Scientist: The target is thiamine biosynthesis protein S from Florideophyceae.

Target sequence: MMLTDYILIQLNGKPFNCIPGISLRDIILYLDLDFSSVVIEYNSEIIEKCDLSKTKVTAGDKIEVVTIVGGG

Starting minibinder: SGEEQIQVLKNLLRQMRARWDGDAEQVARLLRALFYLIPQYLRESKDPKTRRRLEFIKENAERLKRKFEAGASVREVSSILDEALQ

Backbone model:
């Protein structure tokens, strides 16, 4: 059925089209990023790694990925 | 490891220096990340030397936050950044 709506969010300040209900975890995986190397902000609130799969995006959300370089 | 934690915080401080005058939103995000990570690292660290370094970075991050809120330029916070990156 999904032949339907895409929503628009901001990812690192740029428009990003996605299906409704994808998670922050899905976005990090799409970006091919190591979870240990980033801090994620969802609408200016930091989301803990254990909550990434539970945090679903909706239209107009702002997601910022802060890269932690040199972390092990 | 404690050294890895310190290097993560130092990397955030380096990004903050690079962006301080040109990207206030990014500096605000970096400050939030610092204040999120430091308590986490303090809870994890057993090494007294690492704990002292984390507290020192925390104190300098608090000074940076106050300067940021006051509208200071990167030049005005250069010594705080140098001290924290030591």
């Amino acid at each position: 059925m999904m032949l339907t709506d895409y929503i628009l969010i901001q990812l690192n300040g740029k428009p990003f089209n996605c299906i409704p209900g994808i998670s922050l975890r899905d976005i990090i995986l799409y970006l091919d990023l190591d979870f240990s190397s980033v801090v994620i902000e969802y609408n200016s609130e930091i989301i803990e790694k254990c909550d990434l799969s539970k945090t679903k995006v909706t239209a107009g959300d702002k997601i910022e990925v802060v890269t932690i370089v040199g972390g092990g | 490891s404690g050294e890895e934690q310190i290097q993560v915080l130092k990397n955030l401080l380096r990004q903050m220096r690079a962006r301080w005058d040109g990207d206030a939103e990014q500096v605000a995000r970096l400050l939030r990340a610092l204040f999120y990570l430091i308590p986490q690292y303090l809870r994890e660290s057993k090494d007294p030397k690492t704990r002292r370094r984390l507290e020192f970075i925390k104190e300098n991050a608090e000074r940076l936050k106050r300067k940021f809120e006051a509208g200071a330029s990167v030049r005005e916070v250069s010594s705080i950044l140098d001290e924290a990156l030591q």

All structures and binding changes here are computed predictions, not experimental observations.

Is swapping the binder's arginine 32 to lysine a gain-of-affinity substitution?

Colleague: No, predicted affinity falls sharply. Arg32, on the binder's second helix, forms a salt bridge with target Glu41, and the variant has no reliable bound structure. Lysine keeps the positive charge, so charge alone does not explain the loss.

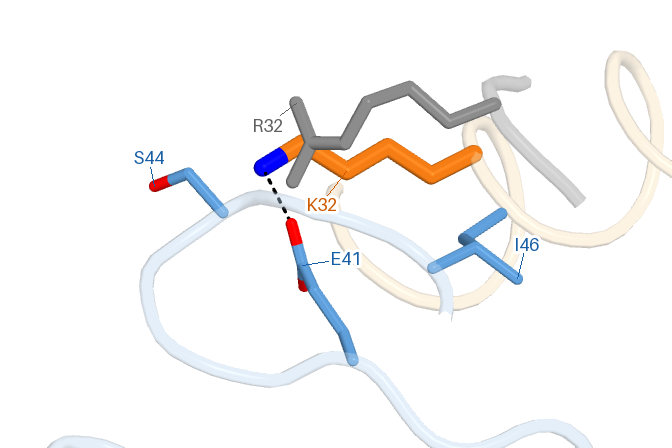
Arginine 32 to lysine near target Glu41, Ser44 and Ile46, with the old side chain gray, the new one orange and target residues blue. In every panel, a dashed line is a polar contact in that particular model; the text counts only contacts that most of the models share.

Scientist: In what direction would leucine 12 to aspartate plus tyrosine 36 to phenylalanine move binding?

Colleague: Steeply downward, with no dependable complex predicted. Leu12, on the binder's first helix, grazes target Val66 and Thr67, while Tyr36 rests against target Ile46 and Glu48. A charge beside valine or the missing hydroxyl could be responsible.

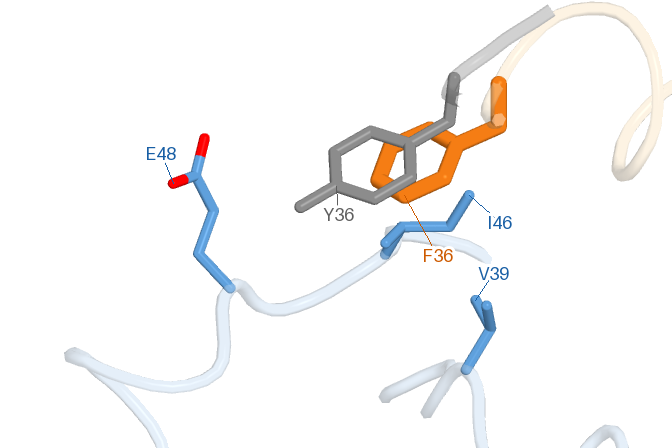
Tyrosine 36 to phenylalanine, overlaid on the parent's pose, near target Val39, Ile46 and Glu48.

Scientist: Say what glycine 2 to serine with valine 8 to tyrosine does to the interaction.

Colleague: It greatly loosens the predicted interaction, leaving the binder's placement uncertain. In its first helix, Gly2 makes no lasting contact, while Val8 leans on target Ile68. Tyrosine may be too bulky there, though the swaps cannot be separated.

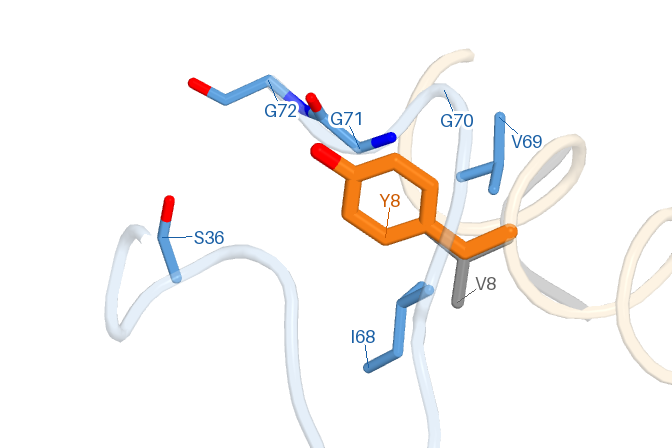
Valine 8 to tyrosine, overlaid on the parent's pose, near target Ile68, Val69 and Gly70.

Scientist: Is the variant with glutamate 4 to leucine and asparagine 11 to phenylalanine worse at binding than the parent sequence?

Colleague: Yes, it is predicted to be far worse, with no clear docking. Binder Glu4 has no steady partner, and Asn11 brushes target Thr67, Ile68 and Val69. That stretch may suit a small polar group better than a ring.

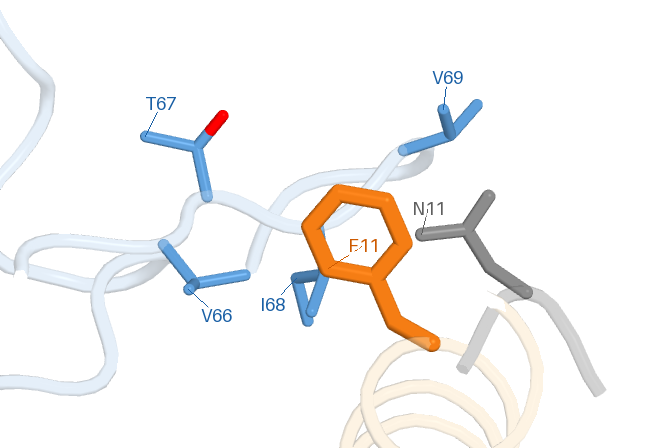
Asparagine 11 to phenylalanine beside target Thr67, Ile68 and Val69.

Scientist: Do valine 8 to leucine and asparagine 11 to leucine bring a gain in affinity?

Colleague: No, computed affinity drops heavily, and no trustworthy arrangement emerges. Both binder positions lie by target Ile68, so adding hydrophobic bulk around that residue is apparently not enough.

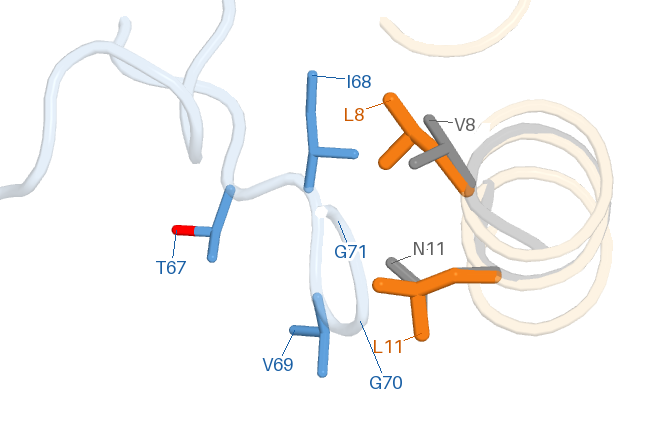
Valine 8 and asparagine 11 each to leucine, overlaid on the parent's pose, near target Thr67, Ile68 and Val69.

Scientist: Which way would arginine 29 to tyrosine with arginine 32 to asparagine move binding?

Colleague: Far downward, with no convincing complex predicted. On the binder's second helix, Arg29 pairs with target Glu64 and Arg32 with target Glu41. Neutral replacements cannot make those salt bridges, which probably explains the loss.

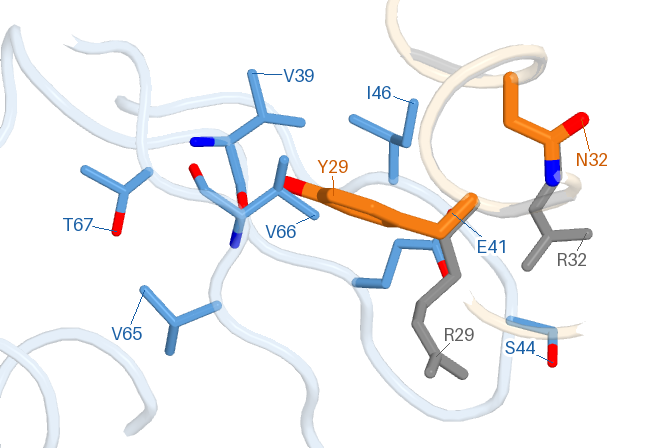
Arginine 29 to tyrosine and arginine 32 to asparagine, overlaid on the parent's pose, near target Glu41, Ile46 and Val66.

Scientist: What do arginine 29 to valine and tyrosine 36 to leucine do to the interaction?

Colleague: They loosen it severely in the prediction, and the binding geometry becomes unclear. The binder gives up both the charge facing target Glu64 and the ring against target Ile46 and Glu48. Either could matter.

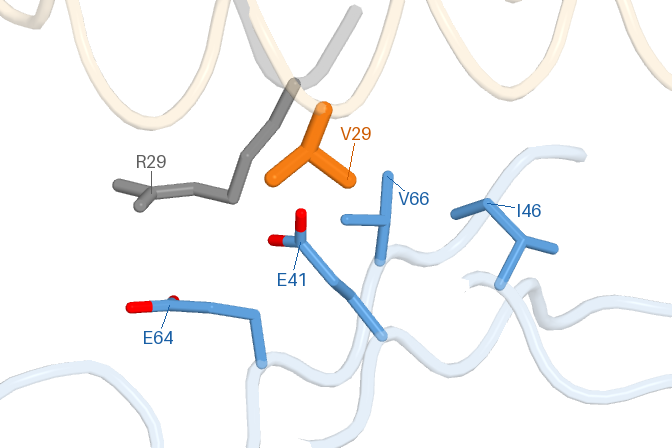
Arginine 29 to valine near target Glu41, Glu64 and Val66.

Scientist: Is asparagine 11 to methionine with arginine 32 to lysine worse than the parent sequence?

Colleague: Yes, expected binding is much worse, without a reliable fit. Lys32 is already costly alone, and methionine, replacing the binder's light touch on target Thr67 through Val69, does not rescue it.

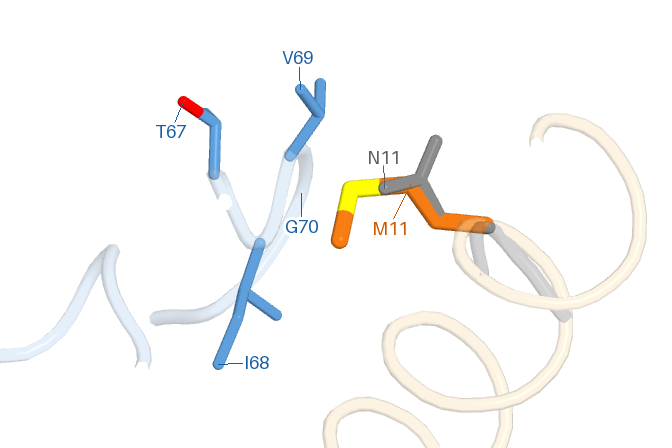
Asparagine 11 to methionine, overlaid on the parent's pose, near target Thr67, Ile68 and Val69.

Scientist: Does glutamate 4 to alanine with arginine 29 to lysine raise affinity?

Colleague: No, predicted affinity is far lower and the docking doubtful. Binder Glu4 has no stable contact, whereas Arg29 lies along target Glu41 and Glu64. Arginine's reach and broad charged tip may matter, although that swap is not isolated.

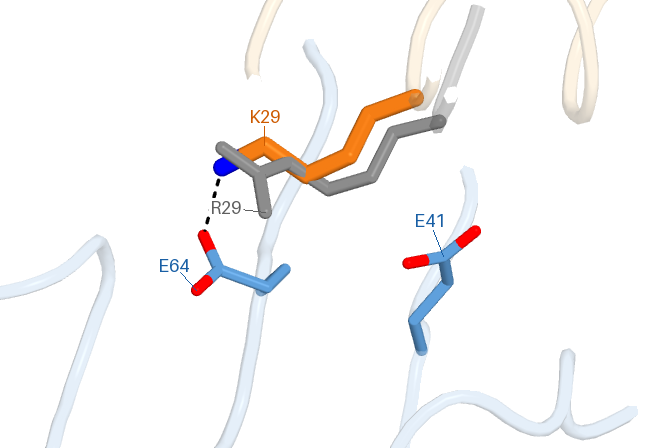
Arginine 29 to lysine beside target Glu41 and Glu64.

Scientist: In what direction would valine 8 to asparagine with arginine 32 to lysine move binding?

Colleague: Upward in the prediction, so both swaps enter the parent sequence. Binder Asn8 still touches target Ile68. Lys32 keeps the salt bridge to target Glu41, hydrogen-bonds to the Ser44 backbone and rests on Ile46. Elsewhere, binder Asn11 gains packing and a backbone hydrogen bond with target Ile68, and binder Ala33 meets target Val39.

Since Lys32 alone fares badly, Asn8 makes the difference in this pairing, perhaps by letting the first helix settle against the target loop. Whether it would help without Lys32 is unknown.

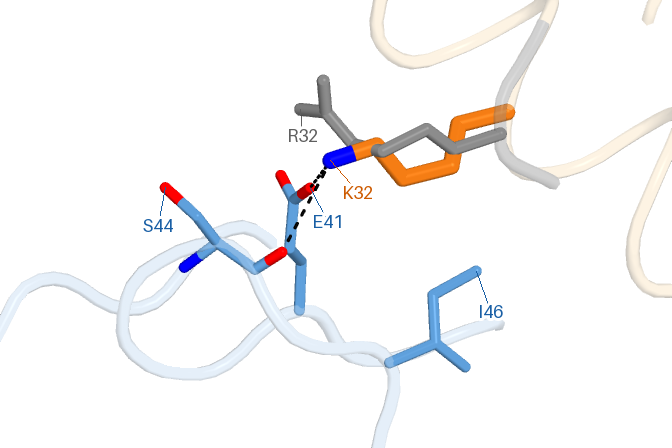
Arginine 32 to lysine beside target Glu41, Ser44 and Ile46.

Scientist: Say what asparagine 11 to histidine with arginine 29 to tyrosine does to the interaction.

Colleague: The modelled interaction loosens greatly, with no well-defined complex. Binder Asn11 now hydrogen-bonds to the backbone of target Thr67 and Ile68, and Arg29 pairs with target Glu64. Histidine may miss the amide's geometry, and tyrosine lacks the charge.

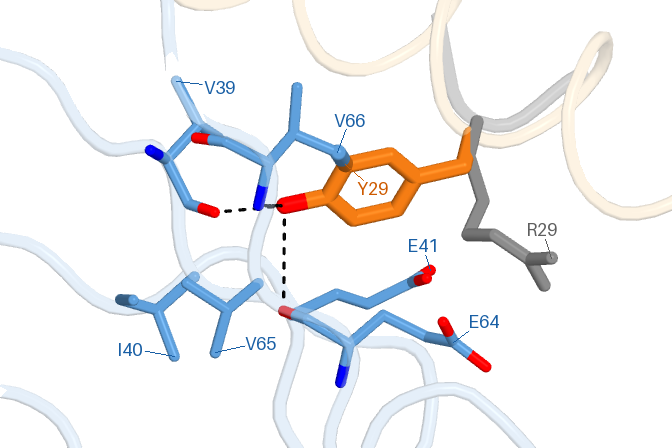
Arginine 29 to tyrosine near target Glu41, Glu64 and Val66.

Scientist: Is asparagine 11 to phenylalanine with leucine 12 to serine worse than the parent sequence?

Colleague: Yes, far worse by prediction, and the binder cannot be placed with confidence. Phenylalanine's side chain cannot replace Asn11's hydrogen bonds to the target backbone, and serine offers little of Leu12's nonpolar surface to target Ile68. Both may contribute.

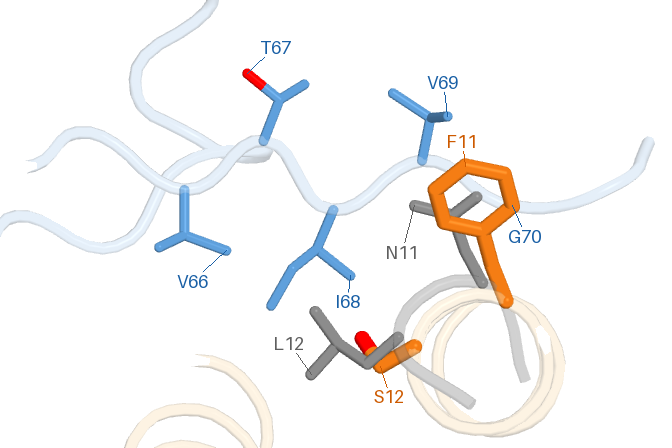
Asparagine 11 to phenylalanine and leucine 12 to serine near target Val66, Thr67 and Ile68.

Scientist: Is leucine 37 to valine with tyrosine 41 to methionine a gain-of-affinity change for the binder?

Colleague: No, computed affinity falls a long way. On the second helix, Leu37 sits against target Val39 and Ile68, which the shorter valine scarcely reaches. Binder Tyr41 skims Ile68, while methionine makes no steady contact. Binder Asn11 also loses its hold on Ile68, suggesting that these contacts support one another.

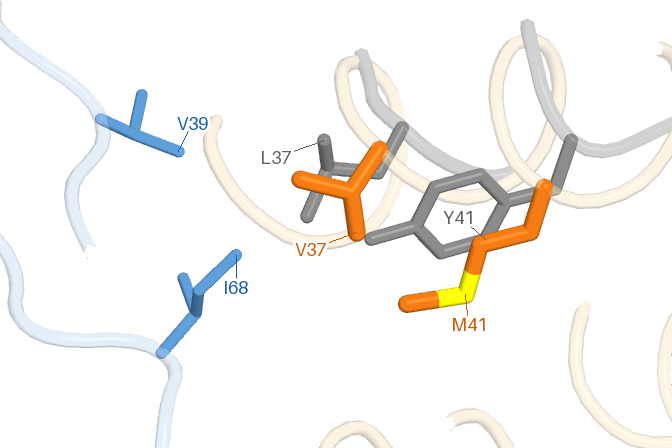
Leucine 37 to valine and tyrosine 41 to methionine near target Val39 and Ile68.

Scientist: Which way, if any, would alanine 33 to methionine move binding?

Colleague: Predicted binding moves upward, and Met33 joins the parent sequence. From the second helix, alanine touches only target Val39, while methionine also reaches Ile46 and Val66. Covering more of this hydrophobic patch seems to outweigh binder Tyr36 losing contact with Val39.

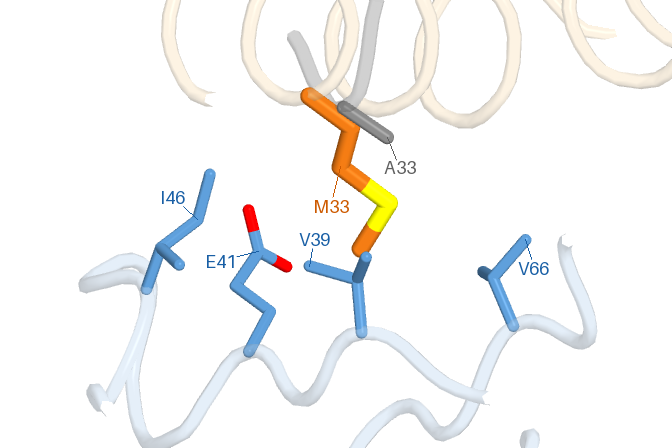
Alanine 33 to methionine among target Val39, Ile46 and Val66.

Scientist: What do leucine 12 to tyrosine and arginine 14 to threonine do to the interaction?

Colleague: They loosen it greatly in the model, and the binder shifts. Its position 12 moves from target Ile68 to Val66, and position 14 loses target Gly72. Binder Asn11 and Gln15 lose their hydrogen bonds to the backbone of target Ile68 and Thr67, respectively. New contacts with target Val69 and Asn12 do not compensate. The larger ring may be displacing the first helix.

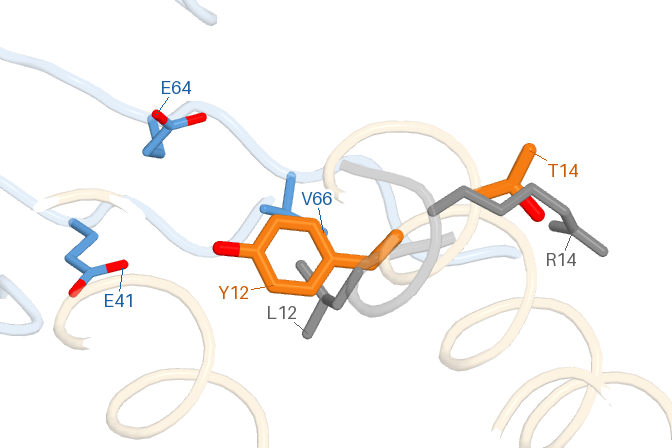
Leucine 12 to tyrosine and arginine 14 to threonine, with the old binder overlaid on the new pose, and target Glu41, Glu64 and Val66.

Scientist: Is asparagine 11 to phenylalanine with arginine 29 to tyrosine worse than the parent sequence?

Colleague: Yes, predicted binding is much worse, with no credible docking. The likely costs are binder Asn11's hydrogen bonds to the target backbone and Arg29's salt bridges, which now reach both target Glu41 and Glu64.

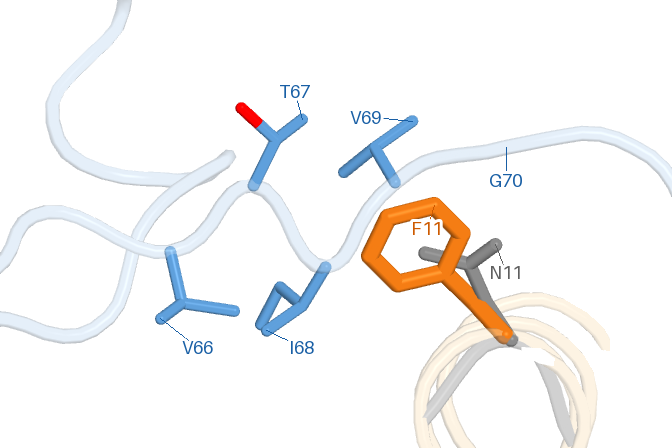
Asparagine 11 to phenylalanine, overlaid on the parent's pose, near target Thr67, Ile68 and Val69.

Scientist: Does arginine 14 to asparagine with methionine 33 to valine bring a gain in affinity?

Colleague: Yes, predicted affinity improves, and both swaps pass into the parent sequence. Binder Asn14 gives up target Gly72, and Val33 keeps target Val39 and Val66 but not Ile46. Meanwhile, binder Arg29 reaches Val66, and Tyr36 regains Val39 and hydrogen-bonds to target Glu48. Compact valine may leave its neighbours room to settle, but neither swap can be credited alone.

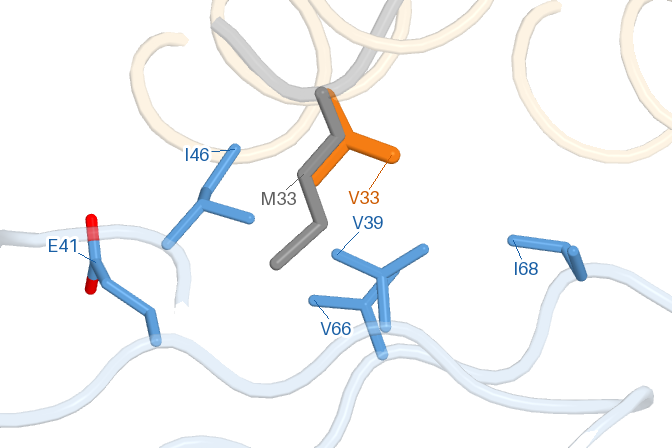
Methionine 33 to valine among target Val39, Ile46 and Val66.

Scientist: In what direction would tyrosine 36 to lysine move binding?

Colleague: Sharply downward, by prediction. Binder Lys36 still touches target Ile46 and Glu48 and trades the Glu48 hydrogen bond for a salt bridge, but it loses target Val39. The charge pair apparently cannot replace the ring's broad, rigid surface.

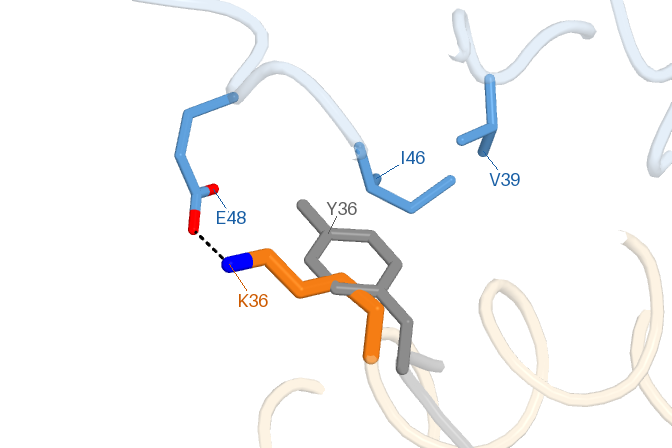
Tyrosine 36 to lysine near target Val39, Ile46 and Glu48.

Scientist: Say what arginine 29 to asparagine does to the interaction.

Colleague: It loosens the predicted interaction greatly. Short, neutral Asn29 merely touches target Glu41, losing the salt bridges and the contact with target Val66. Binder Lys32 also loses its Glu41 bridge and Ile46 contact, and binder Glu25 ends up near the like charge of target Glu64. Arg29 appears to organize this charged network.

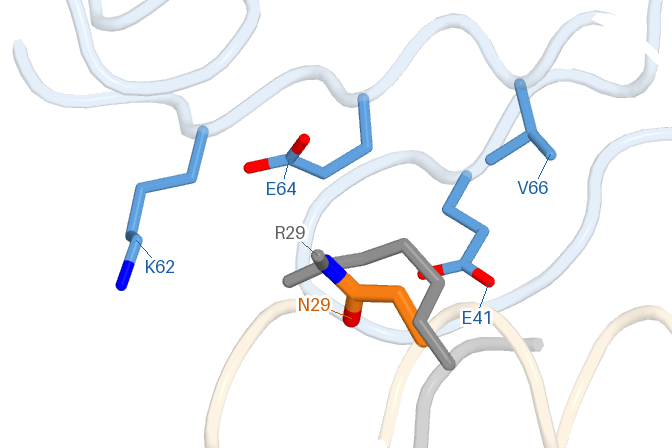
Arginine 29 to asparagine near target Glu41, Lys62, Glu64 and Val66.

Scientist: Which design is best overall?

Colleague: The one carrying valine 8 to asparagine, arginine 14 to asparagine, arginine 32 to lysine and alanine 33 to valine. It is predicted to bind far better than the start, with a confidently modelled interface.

Final sequence: SGEEQIQNLKNLLNQMRARWDGDAEQVARLLKVLFYLIPQYLRESKDPKTRRRLEFIKENAERLKRKFEAGASVREVSSILDEALQ

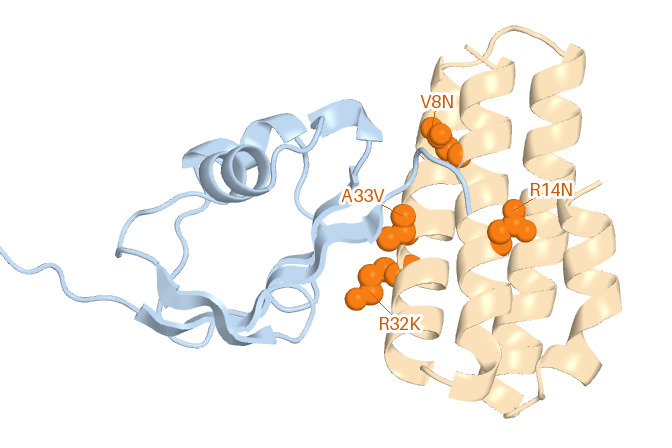
The final complex, with the target pale blue, the binder pale orange and side chains that differ from the start as orange spheres.

Scientist: What does this target want from a binder?

Colleague: Along target Thr67 and Ile68, the predictions favor amides on the binder's first helix. Asn11 and Gln15 hydrogen-bond to the backbone, while Asn8 and the nonpolar Leu12 rest against Ile68.

Over the hydrophobic patch of target Val39, Ile46, Val66 and Ile68, they favor a medium-sized nonpolar residue at binder position 33, leucine at 37 and tyrosine at 36, which also hydrogen-bonds to target Glu48. Opposite target Glu41 and Glu64, they favor positive charge from Arg29 and Lys32, the lysine only when accompanied by Asn8. Binder Glu25 complements target Lys62.

The predictions argue against replacing Arg29 or Tyr36. Variants with bulky residues at binder position 11, or without leucine at 12 or 37, also fare badly, though always alongside another swap. Even a swap that preserves charge needs judging in context, because its outcome can depend on the other helix.